Side-chain replacements in an antibody Fv modelled against a DUF4286 protein

The target is a bacterial protein containing a DUF4286 domain. Its site is a largely helical surface, bordered by loops and strands, where charged and hydrophobic side chains intermingle.

Target sequence: MYIYNVTVNIEKSVHDEWLAWMKETHIPDVMSTGMFVSNRILHVMVEEEAGITYSIQYEVKDMETLKLYHEMYAPKLQAEHTEKFKDKFVAFRTILRVEHNHKPE

Starting Fv: VH: QVQLVQSGAEVKKPGASVKVSCKASGYTDDIYYIHWVRQAPGQGLEWMGWIVPKLGRTNYAQKVQGRVTMTADTSTSTAYMDLRSLRSDDTAVYYCARWDSDKNTMVWGQGTTVTVSS VL: DIVMTQTPLSLSVTPGQPASISCKSSQSLLYQGAVDLLYWYLQKPGQPPQLLIYEADERASGVPDRFSGSGSGTDFTLKISRVEAEDVGIYYCMQDLQLPQTFGQGTKVEIK

Predicted complex (target, then binder):
């Protein structure tokens, strides 16, 4: 199990519009591909000089599925985000492997 | 139990075509790659291409581009590899393979021997 | 195409002794800065290939812990801590970073 993590710093001027669009349109479109098990969008609570930072996490079963997402869907979905918020964000992508998941009984 | 079962051995003449089937069972995912890999007698493994059955998307190795067609019937969970204009150097065992995400392994079909001889 | 080079091409090993196989790729196999898409297969005589190691260092289901993978980027190693009679066959490394998938030439492992 892996987490495809997208860290976004979004300009304050478009933050409310971006967050609403992420929740209502972009994240649902990504999830509709069927490639991801779950999603979580997290506000990164740090002091920053500019913009506001979020972590958008998509849980995926294996690397085969993530490669399939990048091959079949990612170019279009990323382009939609870039076209709408051109020059108003920076993004950084990381892949996390779940080494342990502990739940109460 | 997850498995891939291939069609039986084939003997063909040069210039003919062969169509190998690969039936999947025990899987629940609807979007996945089916890989085709061949092995000539006494030789290593050679990737031929893949298909994503639900999407009808394919990618073929350049060496077989123009001679191979990969198809699938999702209603029967069966993938097909059609190789045309057969040559003697197409004599090989042909395998289909698919990732099993529950077990983190690649599952292989039993192989289909294709012999091309005059 | 990414060229995969295995060394040695043949090993003769006394039962119970370790074995080591090297695989070198013509370019880095690191996917998105995170995961090496390098795979190790064993093909026993008369059988299809069976996956031993995925993503350079992860054992596939059912693979004994005497098998281990290591390395990153362009240099990878498969180790067998104690070779058993059932380990006889041809070992292949494979990359899945770029299409076409490419395999090494194979390393034949025999018991002496």
């Amino acid at each position: 199990m892996y987490i495809y993590n997208v860290t976004v710093n979004i300009e304050k001027s478009v933050h409310d519009e971006w967050l609403a669009w992420m929740k209502e349109t972009h994240i649902p479109d990504v999830m509709s591909t069927g490639m991801f098990v779950s999603n979580r969008i997290l506000h990164v609570m740090v002091e920053e000089e500019a913009g506001i930072t979020y972590s958008i996490q998509y849980e995926v079963k294996d690397m085969e599925t993530l490669k399939l997402y990048h091959e079949m869907y990612a170019p279009k979905l990323q382009a939609e985000h870039t076209e709408k918020f051109k020059d108003k964000f920076v993004a950084f992508r990381t892949i996390l492997r779940v080494e342990h998941n502990h739940k109460p009984e | 139990q997850v498995q891939l079962v291939q069609s039986g051995a084939e003997v063909k003449k040069p210039g003919a075509s062969v169509k190998v089937s690969c039936k999947a069972s025990g899987y629940t995912d609807d979007i996945y790659y089916i890989h085709w890999v061949r092995q000539a007698p006494g030789q290593g493994l050679e990737w031929m291409g893949w298909i994503v059955p639900k999407l009808g998307r394919t990618n073929y190795a350049q060496k077989v581009q123009g001679r191979v067609t990969m198809t699938a019937d999702t209603s029967t969970s069966t993938a097909y590899m059609d190789l045309r204009s057969l040559r003697s150097d197409d004599t090989a065992v042909y395998y289909c393979a698919r990732w099993d995400s529950d077990k983190n392994t690649m599952v292989w079909g039993q192989g289909t021997t294709v012999t091309v001889s005059s | 195409d990414i060229v995969m080079t295995q060394t040695p091409l043949s090993l003769s090993v006394t039962p119970g002794q370790p074995a080591s196989i090297s695989c070198k790729s013509s370019q880095s196999l690191l996917y998105q800065g995170a995961v090496d898409l390098l795979y190790w297969y064993l093909q026993k005589p008369g059988q299809p290939p069976q996956l031993l190691i995925y993503e350079a260092d992860e054992r596939a289901s059912g693979v004994p812990d005497r098998f281990s993978g290591s390395g990153s980027g362009t240099d990878f190693t498969l180790k067998i801590s104690r070779v058993e009679a059932e380990d006889v066959g041809i070992y292949y490394c494979m990359q899945d970073l770029q299409l076409p998938q490419t395999f090494g030439q194979g390393t034949k492992v025999e018991i002496k």

Binder residues are marked HC (heavy chain) or LC (light chain) and numbered sequentially along each chain; unmarked residues belong to the target. All structures and outcomes come from computation, and none was measured experimentally. Each candidate is built on and compared with the incumbent, the best design so far.

With LC E58R + LC D96S, the modelled interaction gets much stronger, and this candidate becomes the incumbent. In CDR-L2, LC Glu58 pairs with Arg97, whereas arginine lies against Arg97, despite their like charges, and forms a salt bridge with Glu99. LC Ser96 gives up a salt bridge to Lys67 but removes a negative charge near Glu64. Either change could account for the gain.

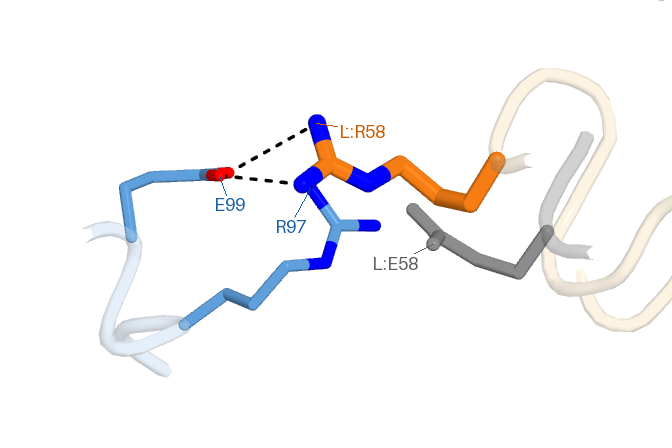
LC E58R beside Arg97 and Glu99, with the old side chain gray, the new one orange and target residues blue. Only one of the repeated predictions is pictured each time, with dashes for its possible hydrogen bonds; a bond that most other predictions lack is treated as absent in the text.

HC Y33N + LC S96D strengthens the modelled interaction and is carried forward. In CDR-H1, the smaller HC Asn33 leaves Leu68 but still touches Glu64, while LC Asp96 in CDR-L3 recovers its salt bridge to Lys67. That pairing may outweigh repulsion from Glu64.

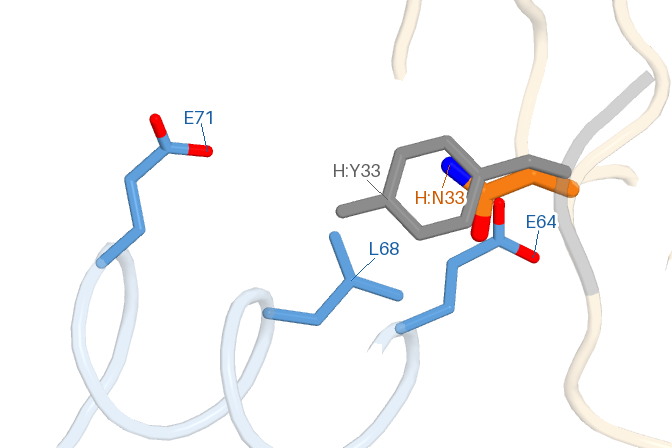
HC Y33N with Glu64, Leu68 and Glu71.

HC D29K + HC W99L + LC Y54H gives a weaker modelled interaction and is set aside. Reversing the charge of HC Asp29 removes its salt bridge to Lys61, a plausible cost. HC Leu99 contacts Asp62 as tryptophan does, and the framework residue LC His54 loses tyrosine's marginal contact with Tyr2.

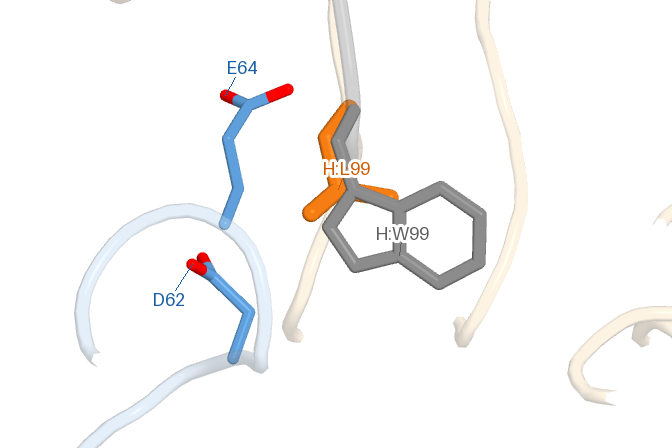
HC W99L near Asp62 and Glu64.

After HC I31Q + LC R58E, the modelled interaction is much weaker. HC Gln31 hydrogen-bonds to the Gly34 backbone, but LC Glu58 has no stable partner, so the Glu99 bridge disappears. The pose also shifts, separating HC Asp29 from Lys61 and HC Asn33 from Glu64, so the cost may be spread across the interface.

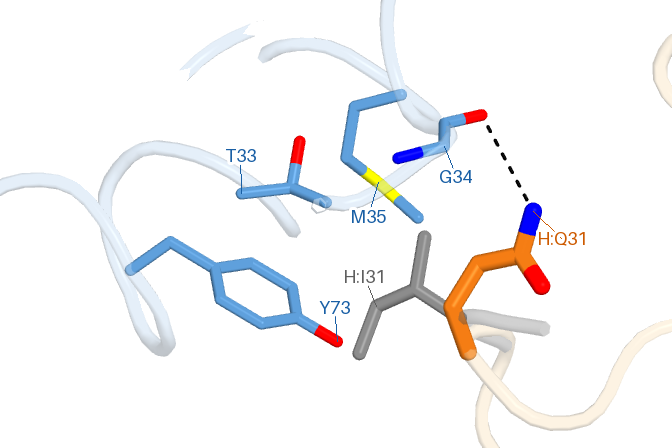
HC I31Q near Gly34 and Met35, with the old binder overlaid on the new pose.

HC W99S + LC E55D leaves the modelled interaction essentially unchanged, and the incumbent stays. In CDR-H3, HC Ser99 exchanges packing against Asp62 for hydrogen bonds to Lys61 and Asp62. The shorter LC Asp55 preserves the hydrogen bond to Tyr2 and the salt bridge to Arg97, suggesting that either acid can serve.

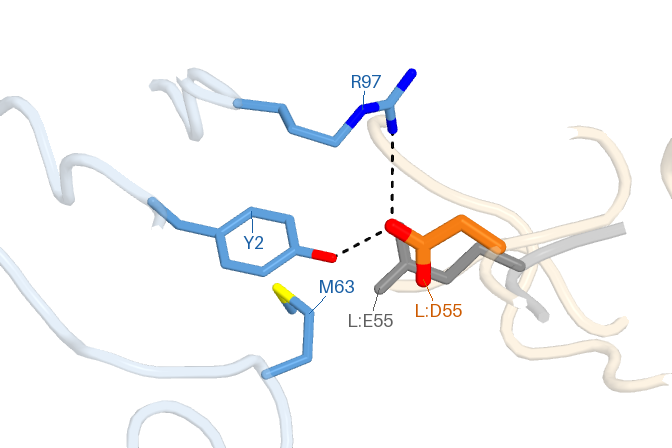
LC E55D with Tyr2, Met63 and Arg97.

For HC Y32P + HC R57K + LC Q32R, the modelled interaction gets stronger, and all three replacements enter the incumbent. In CDR-H2, HC Lys57 retains arginine's Glu71 salt bridge and Met72 contact while also reaching Leu68. LC Arg32 rests against His70 instead of hydrogen-bonding to it. HC Pro32, like the tyrosine it replaces, has no lasting target contact, but may reshape its loop. Elsewhere, HC Asn33 gains a hydrogen bond to Glu64 and HC Lys54 one to the Gly34 backbone, while HC Ile31 loses its hold on Met35 and Lys61.

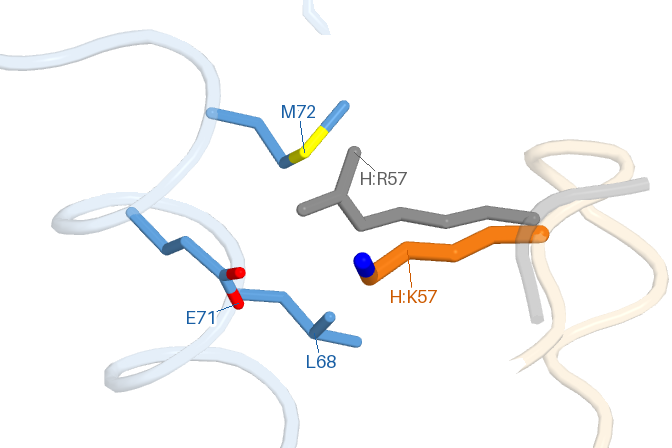
HC R57K beside Leu68, Glu71 and Met72.

HC N33S + HC V52T + HC L55F weakens the modelled interaction. HC Ser33 seems too short to maintain the Glu64 hydrogen bond, and HC Trp50 also loses contact with that glutamate. HC Thr52 still meets Leu68, though with a hydroxyl less suited to a hydrophobic neighbour. HC Phe55 adds Gly34 and Met72 but leaves Tyr73.

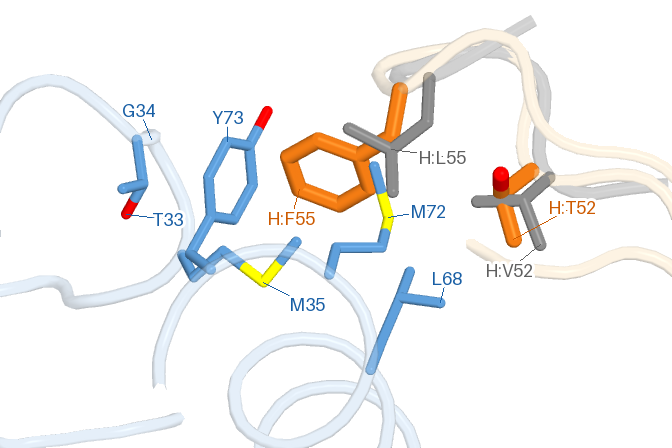
HC L55F + HC V52T among Gly34, Met35, Leu68, Met72 and Tyr73.

HC N33H + LC R58I makes the modelled interaction much weaker. HC His33 lies against Glu64 and Leu68 without asparagine's hydrogen bond, and HC Trp50 loses both as neighbours, perhaps through crowding. LC Ile58 still touches Arg97 but has no charge to pair with Glu99.

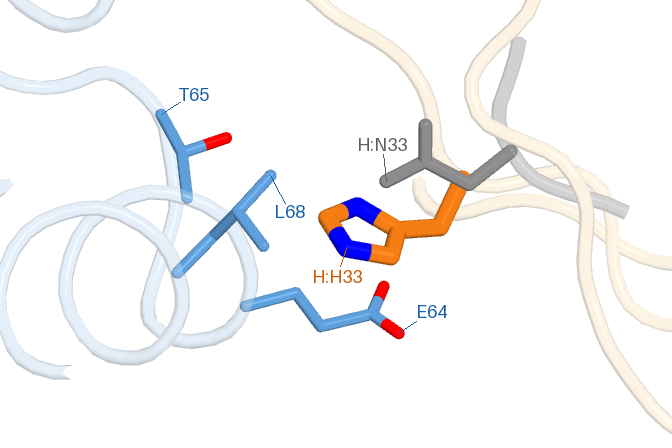
HC N33H with Glu64, Thr65 and Leu68.

With LC Y31L + LC R32S + LC D96A, the modelled interaction weakens sharply. In CDR-L1, LC Tyr31 spans Met63, Lys67 and Ile95 and hydrogen-bonds to His70; leucine, lacking both ring and hydroxyl, keeps only Ile95. LC Ser32 also leaves His70, and LC Ala96 forfeits the Lys67 salt bridge. Much of the light chain's contact with the helix thus goes at once.

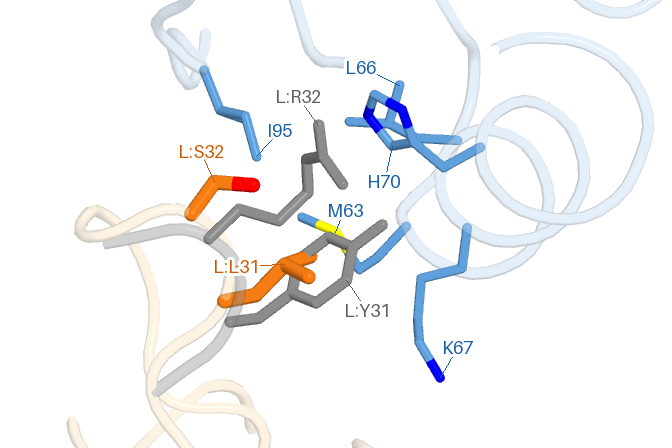
LC Y31L + LC R32S near Met63, Lys67, His70 and Ile95.

The candidate HC L55P + LC R58L has a weaker modelled interaction. HC Leu55 covers the hydrophobic patch of Met35, Leu68 and Tyr73, whereas proline reaches only Met72, and the adjacent HC Lys54 loses its Gly34 hydrogen bond. LC Leu58, like isoleucine, keeps the Arg97 contact without the Glu99 bridge.

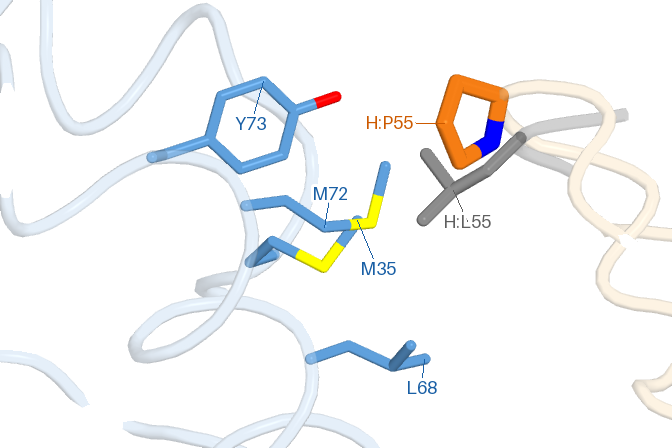
HC L55P among Met35, Leu68, Met72 and Tyr73.

HC S101N + LC Y54I also weakens the modelled interaction. HC Asn101 in CDR-H3 adds a hydrogen bond to Asp62, LC Ile54 drops a faint contact with Tyr2, and HC Leu55 parts from Met35. These small changes do not clearly explain the result.

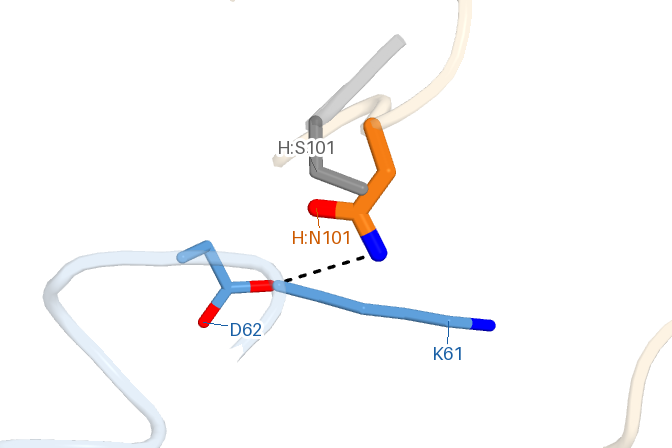
HC S101N beside Lys61 and Asp62.

Under HC N33H + LC V35Y + LC L37R, the modelled interaction becomes far weaker. HC His33 again lacks the Glu64 hydrogen bond. In CDR-L1, LC Leu37 sits against Met63 and Lys67, which arginine only grazes, its charge probably ill suited to either. LC Tyr35 makes fuller contact than valine, reaching Tyr2, Met63 and Ile95, but evidently does not compensate.

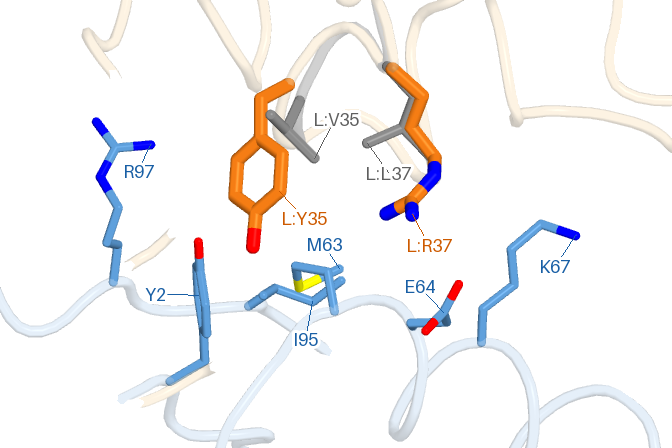
LC V35Y + LC L37R with Tyr2, Met63, Lys67 and Ile95.

HC N33I + LC R32Q + LC L97V yields a weaker modelled interaction. HC Ile33 touches Glu64 but has no side-chain donor to offer it, and HC Trp50 again loses that neighbour. LC Gln32 regains its His70 hydrogen bond and LC Val97 remains peripheral, making the heavy-chain replacement the likeliest cause.

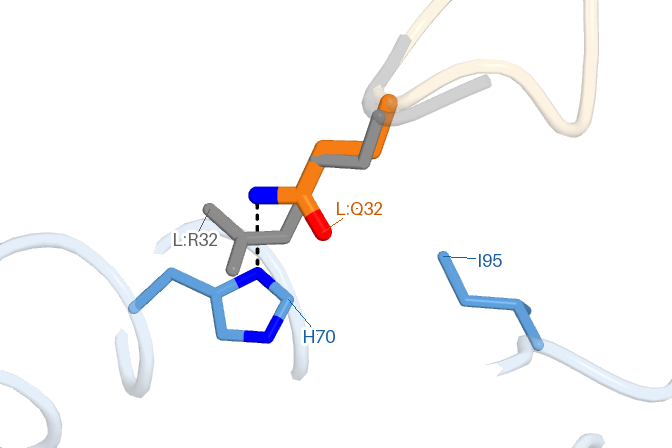
LC R32Q near His70 and Ile95.

HC W50I + LC E55V + LC D96Q greatly weakens the modelled interaction. Isoleucine cannot match the broad ring of HC Trp50 across Glu64 and Leu68. Removing the light-chain acids breaks the salt bridges to Arg97 and Lys67 and the hydrogen bond to Tyr2. HC Lys57 also loses Glu71, and no single loss can be assigned the effect.

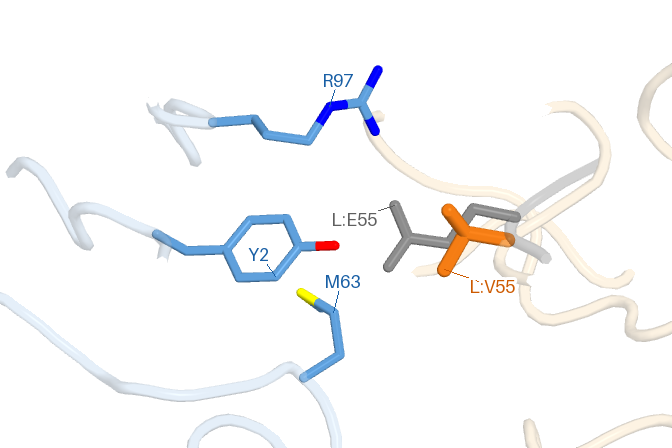
LC E55V with Tyr2, Met63 and Arg97.

With LC R32S + LC A34I, the modelled interaction gets weaker. LC Ser32 falls short of His70, while LC Ile34, also in CDR-L1, meets only Ile95, as alanine already does. Either the lost contact or the added bulk may be responsible.

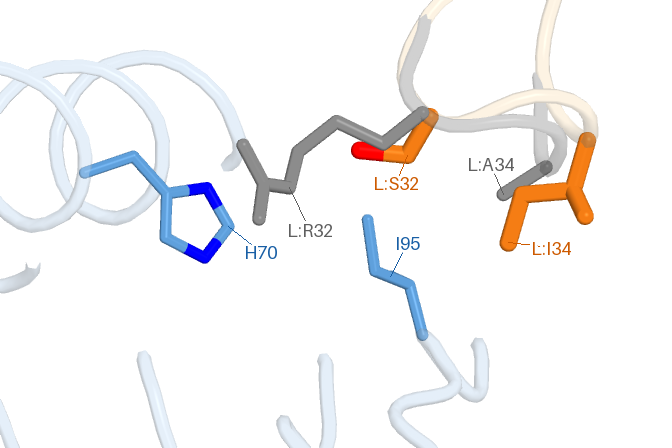
LC R32S + LC A34I beside His70 and Ile95.

LC A34I + LC L37M likewise leaves the modelled interaction weaker. LC Met37 keeps Met63 but loses Lys67, suggesting that branched leucine fits better between them. LC Ile34 again finds no new partner, although its own effect is not isolated.

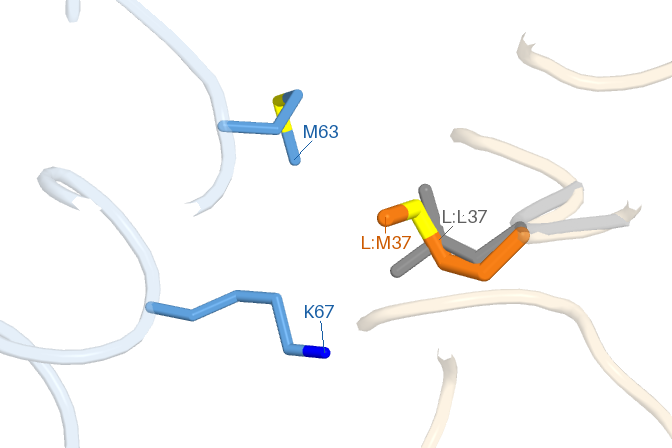
LC L37M with Met63 and Lys67.

The best design overall is the incumbent carrying HC Y32P + HC Y33N + HC R57K + LC Q32R + LC E58R, whose modelled interaction is much stronger than that of the starting Fv.

Final Fv: VH: QVQLVQSGAEVKKPGASVKVSCKASGYTDDIPNIHWVRQAPGQGLEWMGWIVPKLGKTNYAQKVQGRVTMTADTSTSTAYMDLRSLRSDDTAVYYCARWDSDKNTMVWGQGTTVTVSS VL: DIVMTQTPLSLSVTPGQPASISCKSSQSLLYRGAVDLLYWYLQKPGQPPQLLIYEADRRASGVPDRFSGSGSGTDFTLKISRVEAEDVGIYYCMQDLQLPQTFGQGTKVEIK

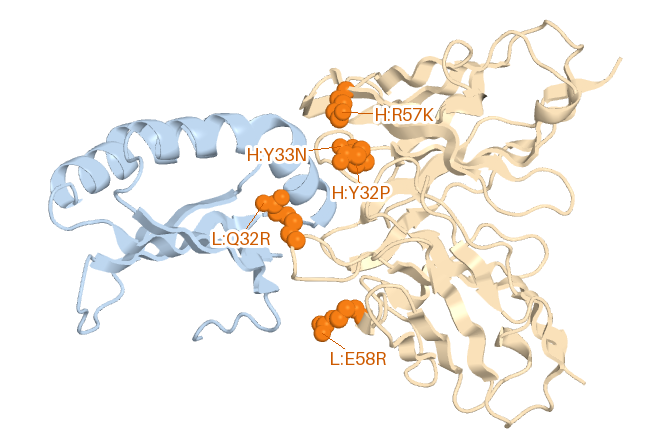
The whole final complex, with the target pale blue, the binder pale orange and side chains that differ from the start as orange spheres.

Because every candidate combines replacements, preferences at single positions remain inferences. The predictions favor complementary charges around the site: arginine at LC 58 for Glu99, either acid at LC 55 for Arg97 and Tyr2, aspartate at LC 96 for Lys67, and lysine at HC 57 for Glu71. At Glu64 they favor a compact hydrogen-bond donor, HC Asn33, supported by HC His35. The preferred packing comes from the aromatic HC Trp50 and LC Tyr31, the aliphatic HC Val52 and HC Leu55 around Leu68, LC Leu37 against Met63 and Lys67, and the long LC Arg32 at His70. Proline is accommodated at HC 32, and HC 99 appears to accept a small polar residue. The predictions disfavor combinations that strip away these salt bridges, replace HC Asn33, shrink the two aromatic anchors, charge LC 37 or enlarge LC Ala34, even when new contacts appear elsewhere.